Substitutions in a minibinder against ribosomal RNA large subunit methyltransferase H

The target is ribosomal RNA large subunit methyltransferase H.

Target sequence: MNIKLIAIGKTDNKNLQTLIDDYTKRLSFYIKFDLEIIADIKNVKNLSETQQKEKEGELILSKITPTDQLILLDENGKTFSSVAFSDQLQKKMNSGIKTLVFVIGGPYGFSDDVYKKTFGKISLSQMTFSHQMVRLFFIEQLYRGFTILKNEPYHHQ

Starting minibinder: SLRERLEEVEELIAAFKESYRKYKKSGEDDVEFAGLTLSIKVFLLFREVALEELERLRREIAQ

This is the structural model for those sequences.
Amino acid sequence: MNIKLIAIGKTDNKNLQTLIDDYTKRLSFYIKFDLEIIADIKNVKNLSETQQKEKEGELILSKITPTDQLILLDENGKTFSSVAFSDQLQKKMNSGIKTLVFVIGGPYGFSDDVYKKTFGKISLSQMTFSHQMVRLFFIEQLYRGFTILKNEPYHHQ
Amino acid sequence: SLRERLEEVEELIAAFKESYRKYKKSGEDDVEFAGLTLSIKVFLLFREVALEELERLRREIAQ
Repeated sequence: MNIKLIAIGKTDNKNLQTLIDDYTKRLSFYIKFDLEIIADIKNVKNLSETQQKEKEGELILSKITPTDQLILLDENGKTFSSVAFSDQLQKKMNSGIKTLVFVIGGPYGFSDDVYKKTFGKISLSQMTFSHQMVRLFFIEQLYRGFTILKNEPYHHQ
Repeated sequence: SLRERLEEVEELIAAFKESYRKYKKSGEDDVEFAGLTLSIKVFLLFREVALEELERLRREIAQ
């Protein structure tokens, strides 16, 4: 099984990007993992919230295939402990899914078309994080999930 | 709005303070934050980013 994370907008904090790269490298020992960044839409001042979500949704959906399983990182999604998340990863790997795709949306959330395509929603927390923090938070939780599944120590270096 | 975002960041910083207090008391290698387990390295970076965001928002509101 491959894992893909789609996010909107680049990381502008070098320390966040350094840790994202570190944990992405750690993940590659467990599973094929790709982080795909969709560029911010230009001229968003001229768009309504709904129009921006729809344009972002078109870009998100252009990055997935009909056989991909799409999961949204959404404030209304289900929360998990780190152990429960590791169990979900194991279940997905056992299910025969070729690619599991996680998506972090833009500032207004997801379009209706994206919600129609999703297989489920997860929430990292009830706290409101920046989009850049959510990326690192989620990638670190993926790594932790795999260390739990493999009964390996978490490397704190 | 700027005021709403400021309140969100202040709540986040309060949650970081509480999680850090528990972490120091526990003697554990990991931090419990927002219902999840984090490394101290990631946690401290998140706290730094949140504090920088707080300073930025306070300057913008003061204009």

All structures here are computed, and the effect of each substitution is inferred from predictions rather than measured.

1. L38->S/V49->P is predicted to destabilize the complex severely, leaving no reliable binding geometry. In the parent (the best design so far, here the starting sequence), strand residue L38 rests against target F137, and V49 in helix 2 meets target L16 and M133. Serine removes nonpolar surface and proline disrupts helical hydrogen bonding, so either could be responsible. The parent is retained.

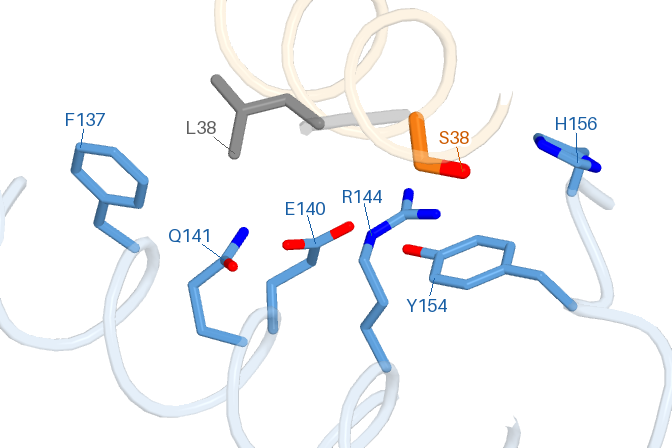
L38->S overlaid on the parent's pose near target F137, E140 and R144, with the old side chain gray, the new one orange and target residues blue. The close-ups each come from a single predicted structure, whose polar contacts are dashed; the text goes by what most predictions agree on, which may be fewer bonds.

2. With E11->P/F33->L, predicted affinity decreases sharply and the binder's placement becomes uncertain. E11 in helix 1 only grazes target M127, while F33 in strand 1 lies against target F129. Proline may distort the helix even from a peripheral position, but its effect cannot be separated from that of leucine. Neither substitution is kept.

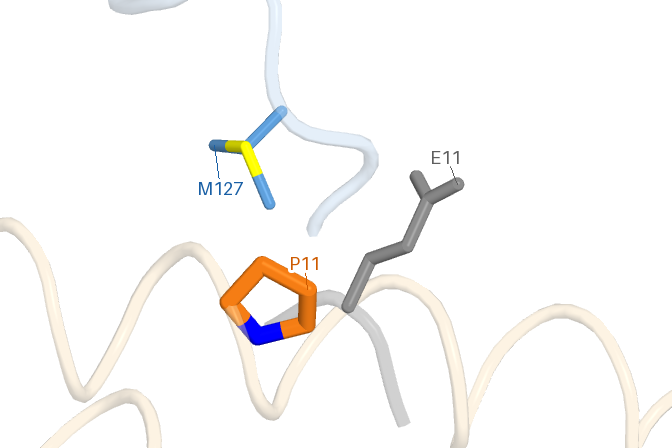
E11->P overlaid on the parent's pose beside target M127.

3. K41->F is predicted to weaken binding. The lysine in helix 2 lies along target L19, whereas phenylalanine contacts target Q157, and binder L45 also loses L19. The ring apparently gives up packing without supplying a polar interaction in return, and the variant is discarded.

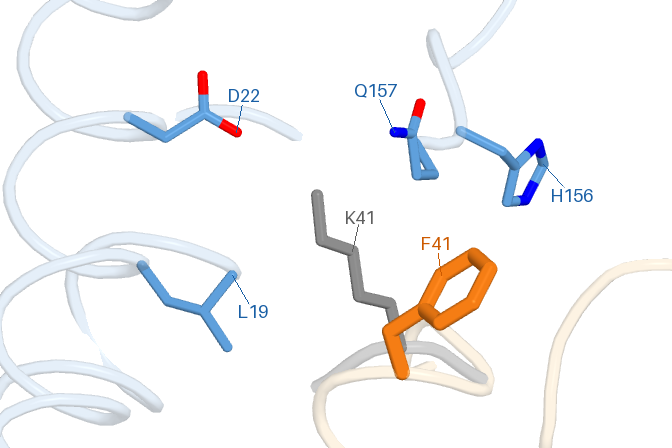
K41->F with target L19, D22, H156 and Q157.

4. L36->I/E48->Q leaves predicted affinity essentially unchanged. In strand 2, isoleucine preserves leucine's contacts with target L124, F137 and Q141 but not S81, and binder T37 loses its backbone hydrogen bond to target S82. In helix 2, glutamine gives up the glancing contact of E48 with target N15. These lost contacts seem dispensable, but with no gain the parent stays.

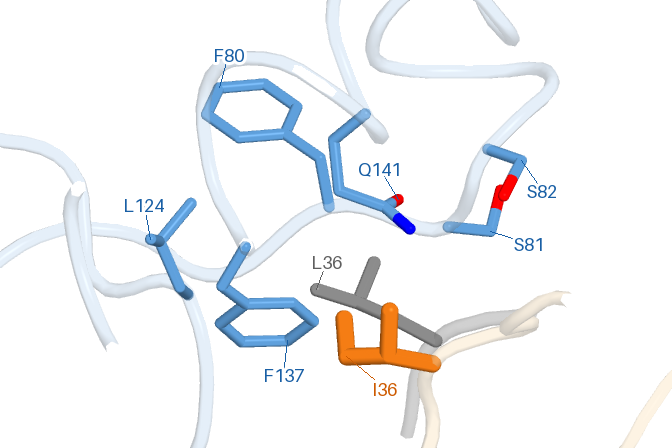
L36->I among target S81, S82, L124, F137 and Q141.

5. F33->I/T37->V is predicted to impair binding greatly, and no dependable complex emerges. In the parent, F33 touches target F129, while T37 in strand 2 lies against target R144 and makes backbone hydrogen bonds to target S82, Q141 and R144. Valine has threonine's shape and could keep those bonds, so the contacts do not readily explain a loss this large. Both substitutions are dropped.

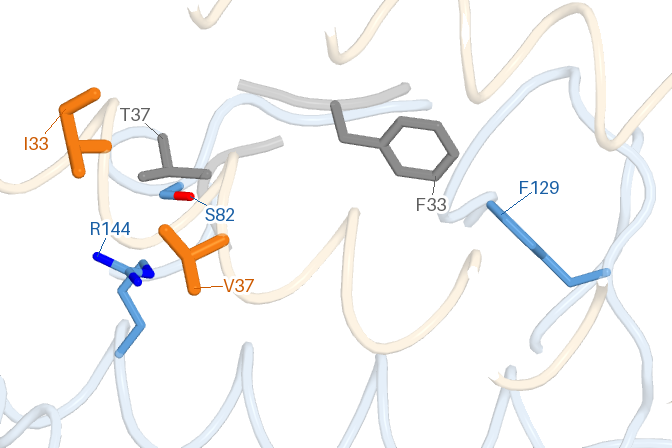
F33->I/T37->V overlaid on the parent's pose near target S82, F129 and R144.

6. E8->S/L38->D is expected to reduce affinity drastically, with no well-defined docking. E8 in helix 1 originally contacts target T128, and L38 contacts target F137. Aspartate is the likelier culprit, because it replaces a hydrophobic contact with a negative charge near target E140, although the pair does not isolate it. The parent stands.

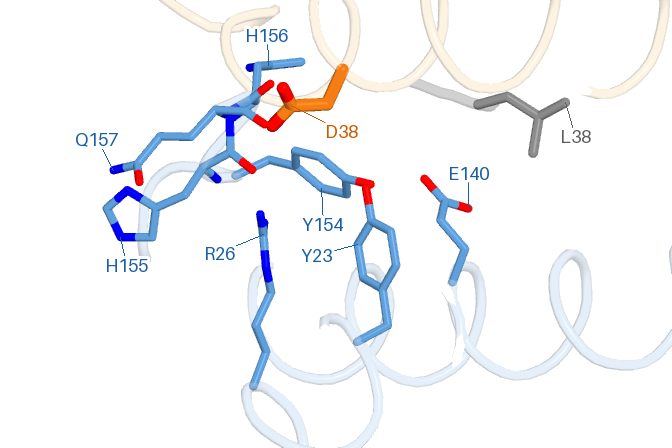
L38->D overlaid on the parent's pose near target Y23, R26, E140 and Y154.

7. Predicted affinity decreases with E11->D/L38->P. Aspartate brushes target M127 as glutamate did, and proline keeps the contact with target F137. New hydrogen bonds even join the backbone of binder D29 to target H156, and binder S39 to target E140. The contacts therefore do not explain the decline; proline may strain the strand, or aspartate may suit the helix less well. The variant is set aside.

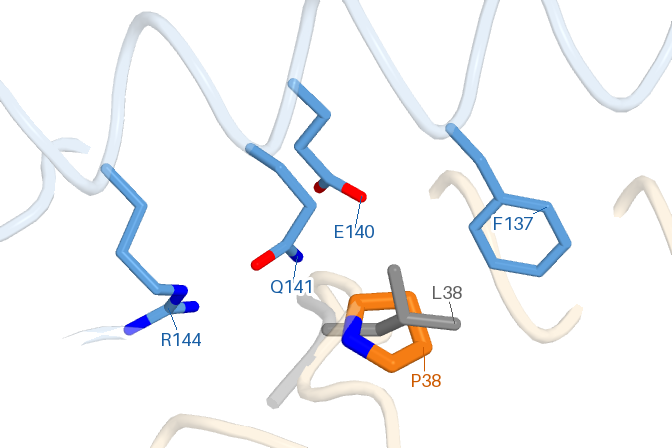
L38->P with target F137, E140, Q141 and R144.

8. L36->V/S39->A is predicted to destabilize the complex strongly, and the binding mode is no longer resolved. L36 normally reaches target S81, L124, F137 and Q141. Loop residue S39 hydrogen-bonds to target Y23, binds target E140 through its backbone and rests against target Y154. Valine shortens one side chain and alanine removes the other's hydroxyl, so either loss could matter. The parent is unchanged.

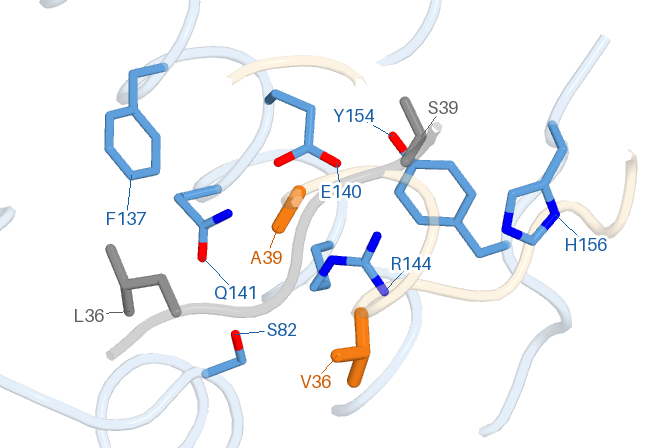
L36->V/S39->A overlaid on the parent's pose near target F137, E140, Q141 and Y154.

9. K41->E has little effect on predicted binding. In place of lysine's contact with target L19, glutamate forms a salt bridge with target R26 and both touches and hydrogen-bonds to target Y23. However, it also approaches the negatively charged target D22, and binder F46 loses target L16. Gains and losses plausibly cancel, and K41 remains.

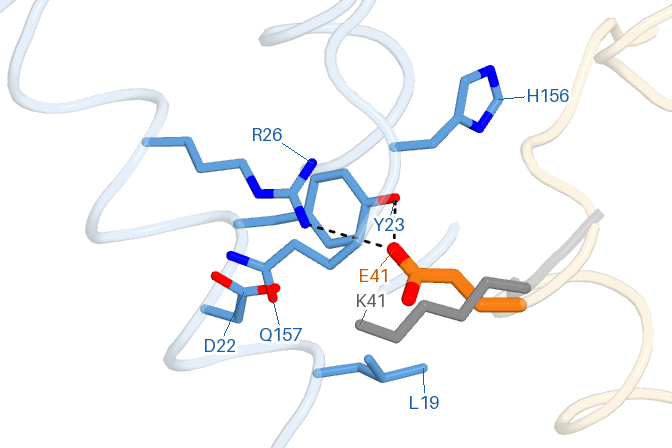
K41->E among target L19, D22, Y23 and R26.

10. E8->Q is predicted neither to strengthen nor to weaken binding appreciably. Glutamine contacts target T128 as glutamate does, suggesting that this contact needs no charge. A salt bridge appears between binder K41 and target D22 without evident benefit, and the substitution is not adopted.

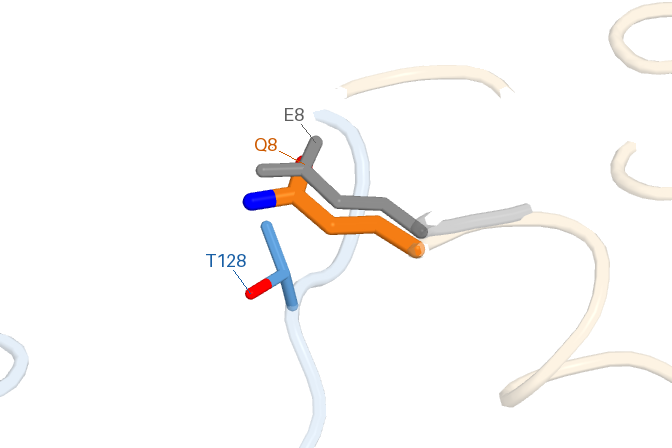
E8->Q beside target T128.

11. For F33->E/V42->A, predicted affinity falls steeply and the binder has no trustworthy position. Glutamate puts a charge where F33 met the ring of target F129. Alanine strips two methyl groups from V42, which sits in helix 2 against target Y23 and L136. Both plausibly cost hydrophobic packing, and neither is carried forward.

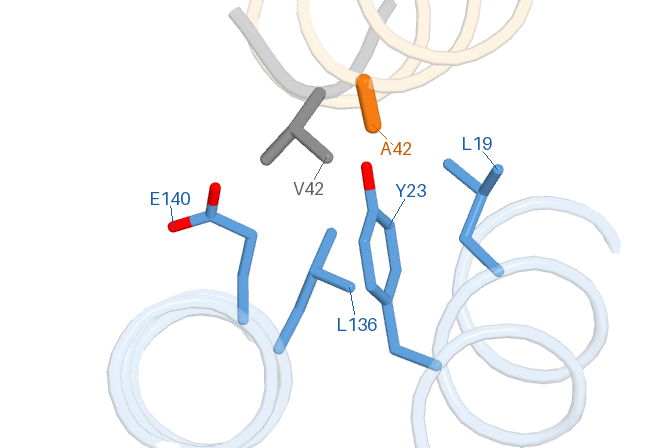
V42->A with target L19, Y23, L136 and E140.

12. S39->Y/V49->Y is predicted to impair binding severely, leaving the arrangement of the complex unclear. The small S39 fits among target Y23, E140 and Y154, and V49 lies against target L16 and M133. A bulky tyrosine could crowd either site, so the parent is kept.

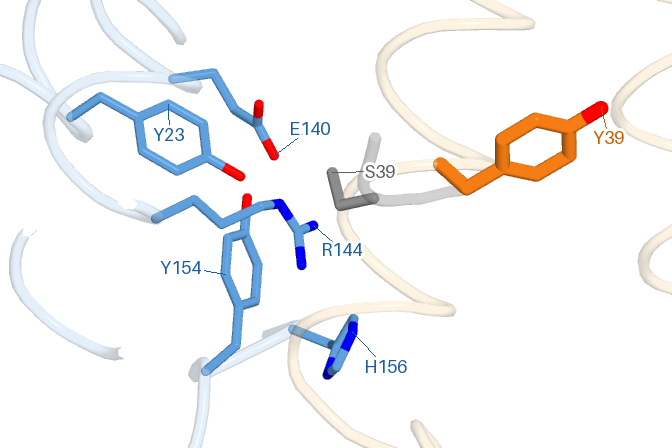
S39->Y overlaid on the parent's pose near target Y23, E140 and Y154.

13. L12->R is predicted to strengthen binding. Leucine in helix 1 lies against target M127 and F129, whereas arginine hydrogen-bonds to the backbone of target T128. Binder F33 and A34 now contact target M127, and binder S39 gains a hydrogen bond to target E140. Binder E8, L36 and T37 lose their respective contacts with target T128, S81 and S82. A long hydrogen-bond donor seems to suit this target loop, perhaps letting the binder settle differently. This variant becomes the parent.

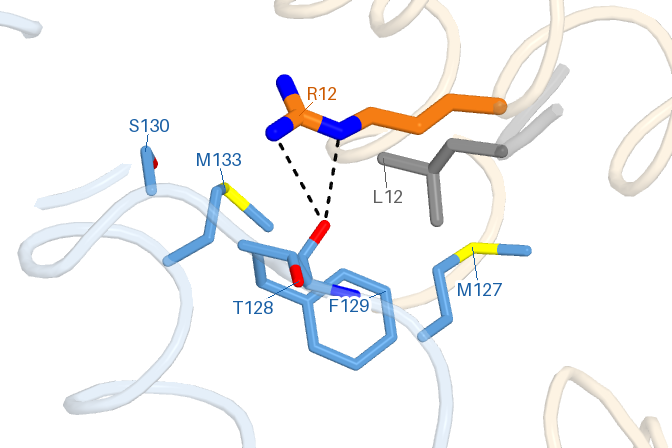
L12->R with target M127, T128, F129 and M133.

14. S39->A, made in the new parent, is expected to reduce affinity greatly, and no credible docked structure remains. Serine hydrogen-bonds to target Y23 and E140, in addition to its backbone bond to E140 and its contact with target Y154. Alanine lacks only the hydroxyl, which points to that group as a polar anchor. Its removal may also account for variant 8. S39 is retained.

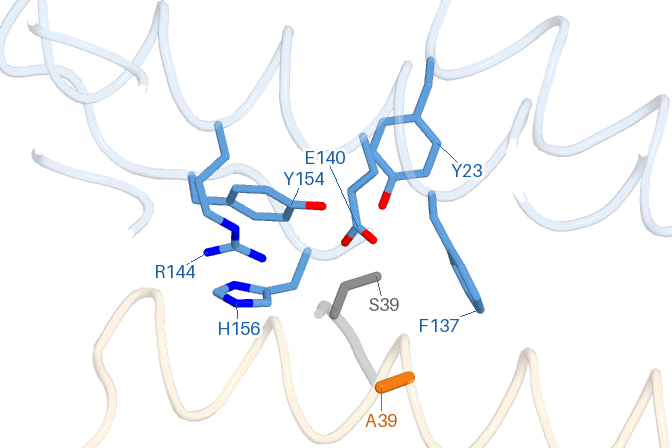
S39->A overlaid on the parent's pose near target Y23, E140 and Y154.

15. F16->L/F33->V is predicted to improve binding substantially. Binder position 16, in helix 1, has no persistent contact with the target before or after. V33 keeps phenylalanine's contact with target M127 but releases F129, and binder F46 gains M127. The smaller side chains may let the binder repack against this loop, though neither can be credited alone. The ring at 33 is evidently not essential in this background. Both substitutions join R12 in the new parent.

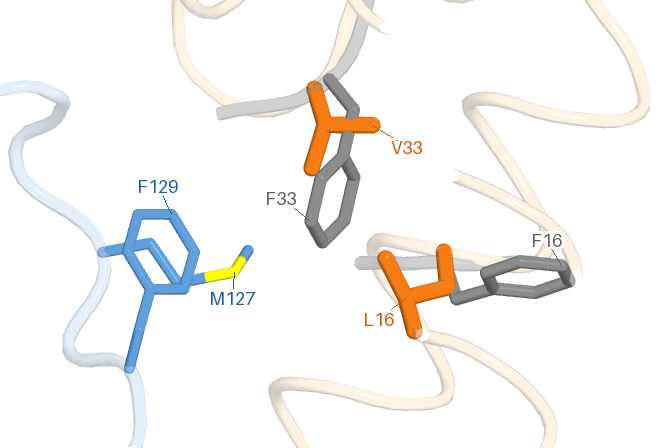
F16->L/F33->V with target M127 and F129.

16. Predicted affinity drops sharply with F46->L, and the complex loses its defined geometry. From helix 2, the parent's phenylalanine reaches target M127, F129, M133 and F137. Leucine is also hydrophobic, but is probably too small and differently shaped to fill this patch of aromatic and methionine side chains. F46 stays.

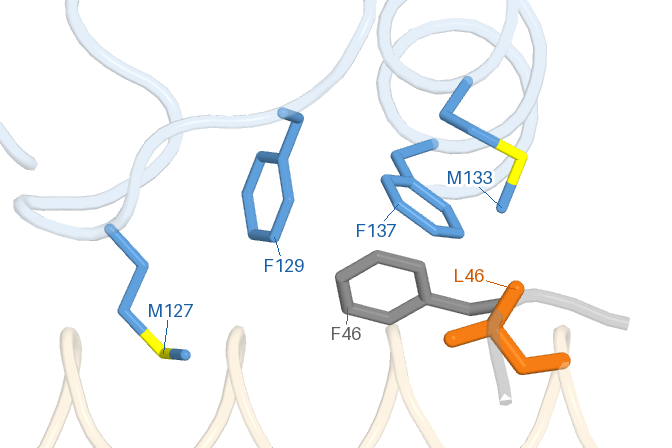
F46->L among target M127, F129, M133 and F137.

17. E52->D leaves predicted binding about the same. Glutamate in helix 2 only skims target N13, and the shorter aspartate makes no lasting contact, while binder E48 gains a hydrogen bond to target N15. This edge of the interface seems to contribute little, and the parent is kept.

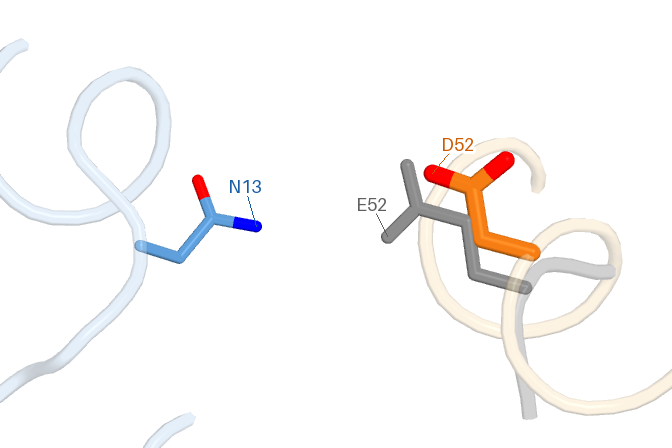
E52->D beside target N13.

18. E8->R is expected to have little effect on affinity. In this parent, glutamate has only a marginal contact with target T128, and arginine does not engage the target consistently. Tolerance of a charge reversal agrees with the neutral result for glutamine and suggests a peripheral position. The substitution is not taken up.

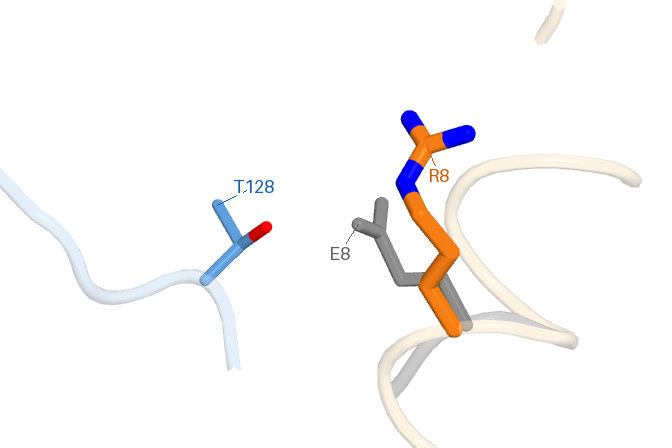
E8->R beside target T128.

The best design is variant 15, which carries L12->R/F16->L/F33->V. Its interface is modelled with confidence, and it is predicted to bind far more strongly than the starting minibinder.

Final sequence: SLRERLEEVEERIAALKESYRKYKKSGEDDVEVAGLTLSIKVFLLFREVALEELERLRREIAQ

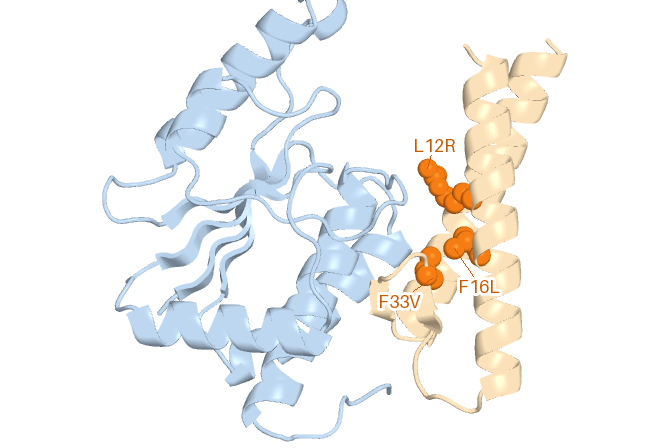
The final complex, with the target pale blue, the binder pale orange and the side chains that differ from the start shown as orange spheres.

The predictions favor a binder with a hydrophobic center and well-placed polar anchors. Single substitutions give the clearest evidence: a large aromatic at 46 for target M127, F129, M133 and F137, a serine at 39 for target Y23 and E140, and an arginine at 12 for the target T128 backbone. Valine at 33, against target M127, is favored together with leucine at 16.

With less direct support, the predictions favor aliphatic side chains at binder 36 and 38 against target F137, at 42 against Y23 and L136, at 45 against L16 and L19, and at 49 against M133. The model also retains binder T37, whose backbone bonds to target Q141, and binder D30, never varied, which pairs with target R144 and H156. Binder position 41 accepts lysine or glutamate, while 8 and 52 tolerate the polar replacements tried.

The changes to avoid are removing the hydroxyl at 39, shrinking the ring at 46 to leucine and placing phenylalanine at 41. Prolines in the binder's helices or strands, polar residues at 38, alanine at 42 and tyrosine at 39 or 49 also appear unfavorable, although each was examined only alongside another substitution.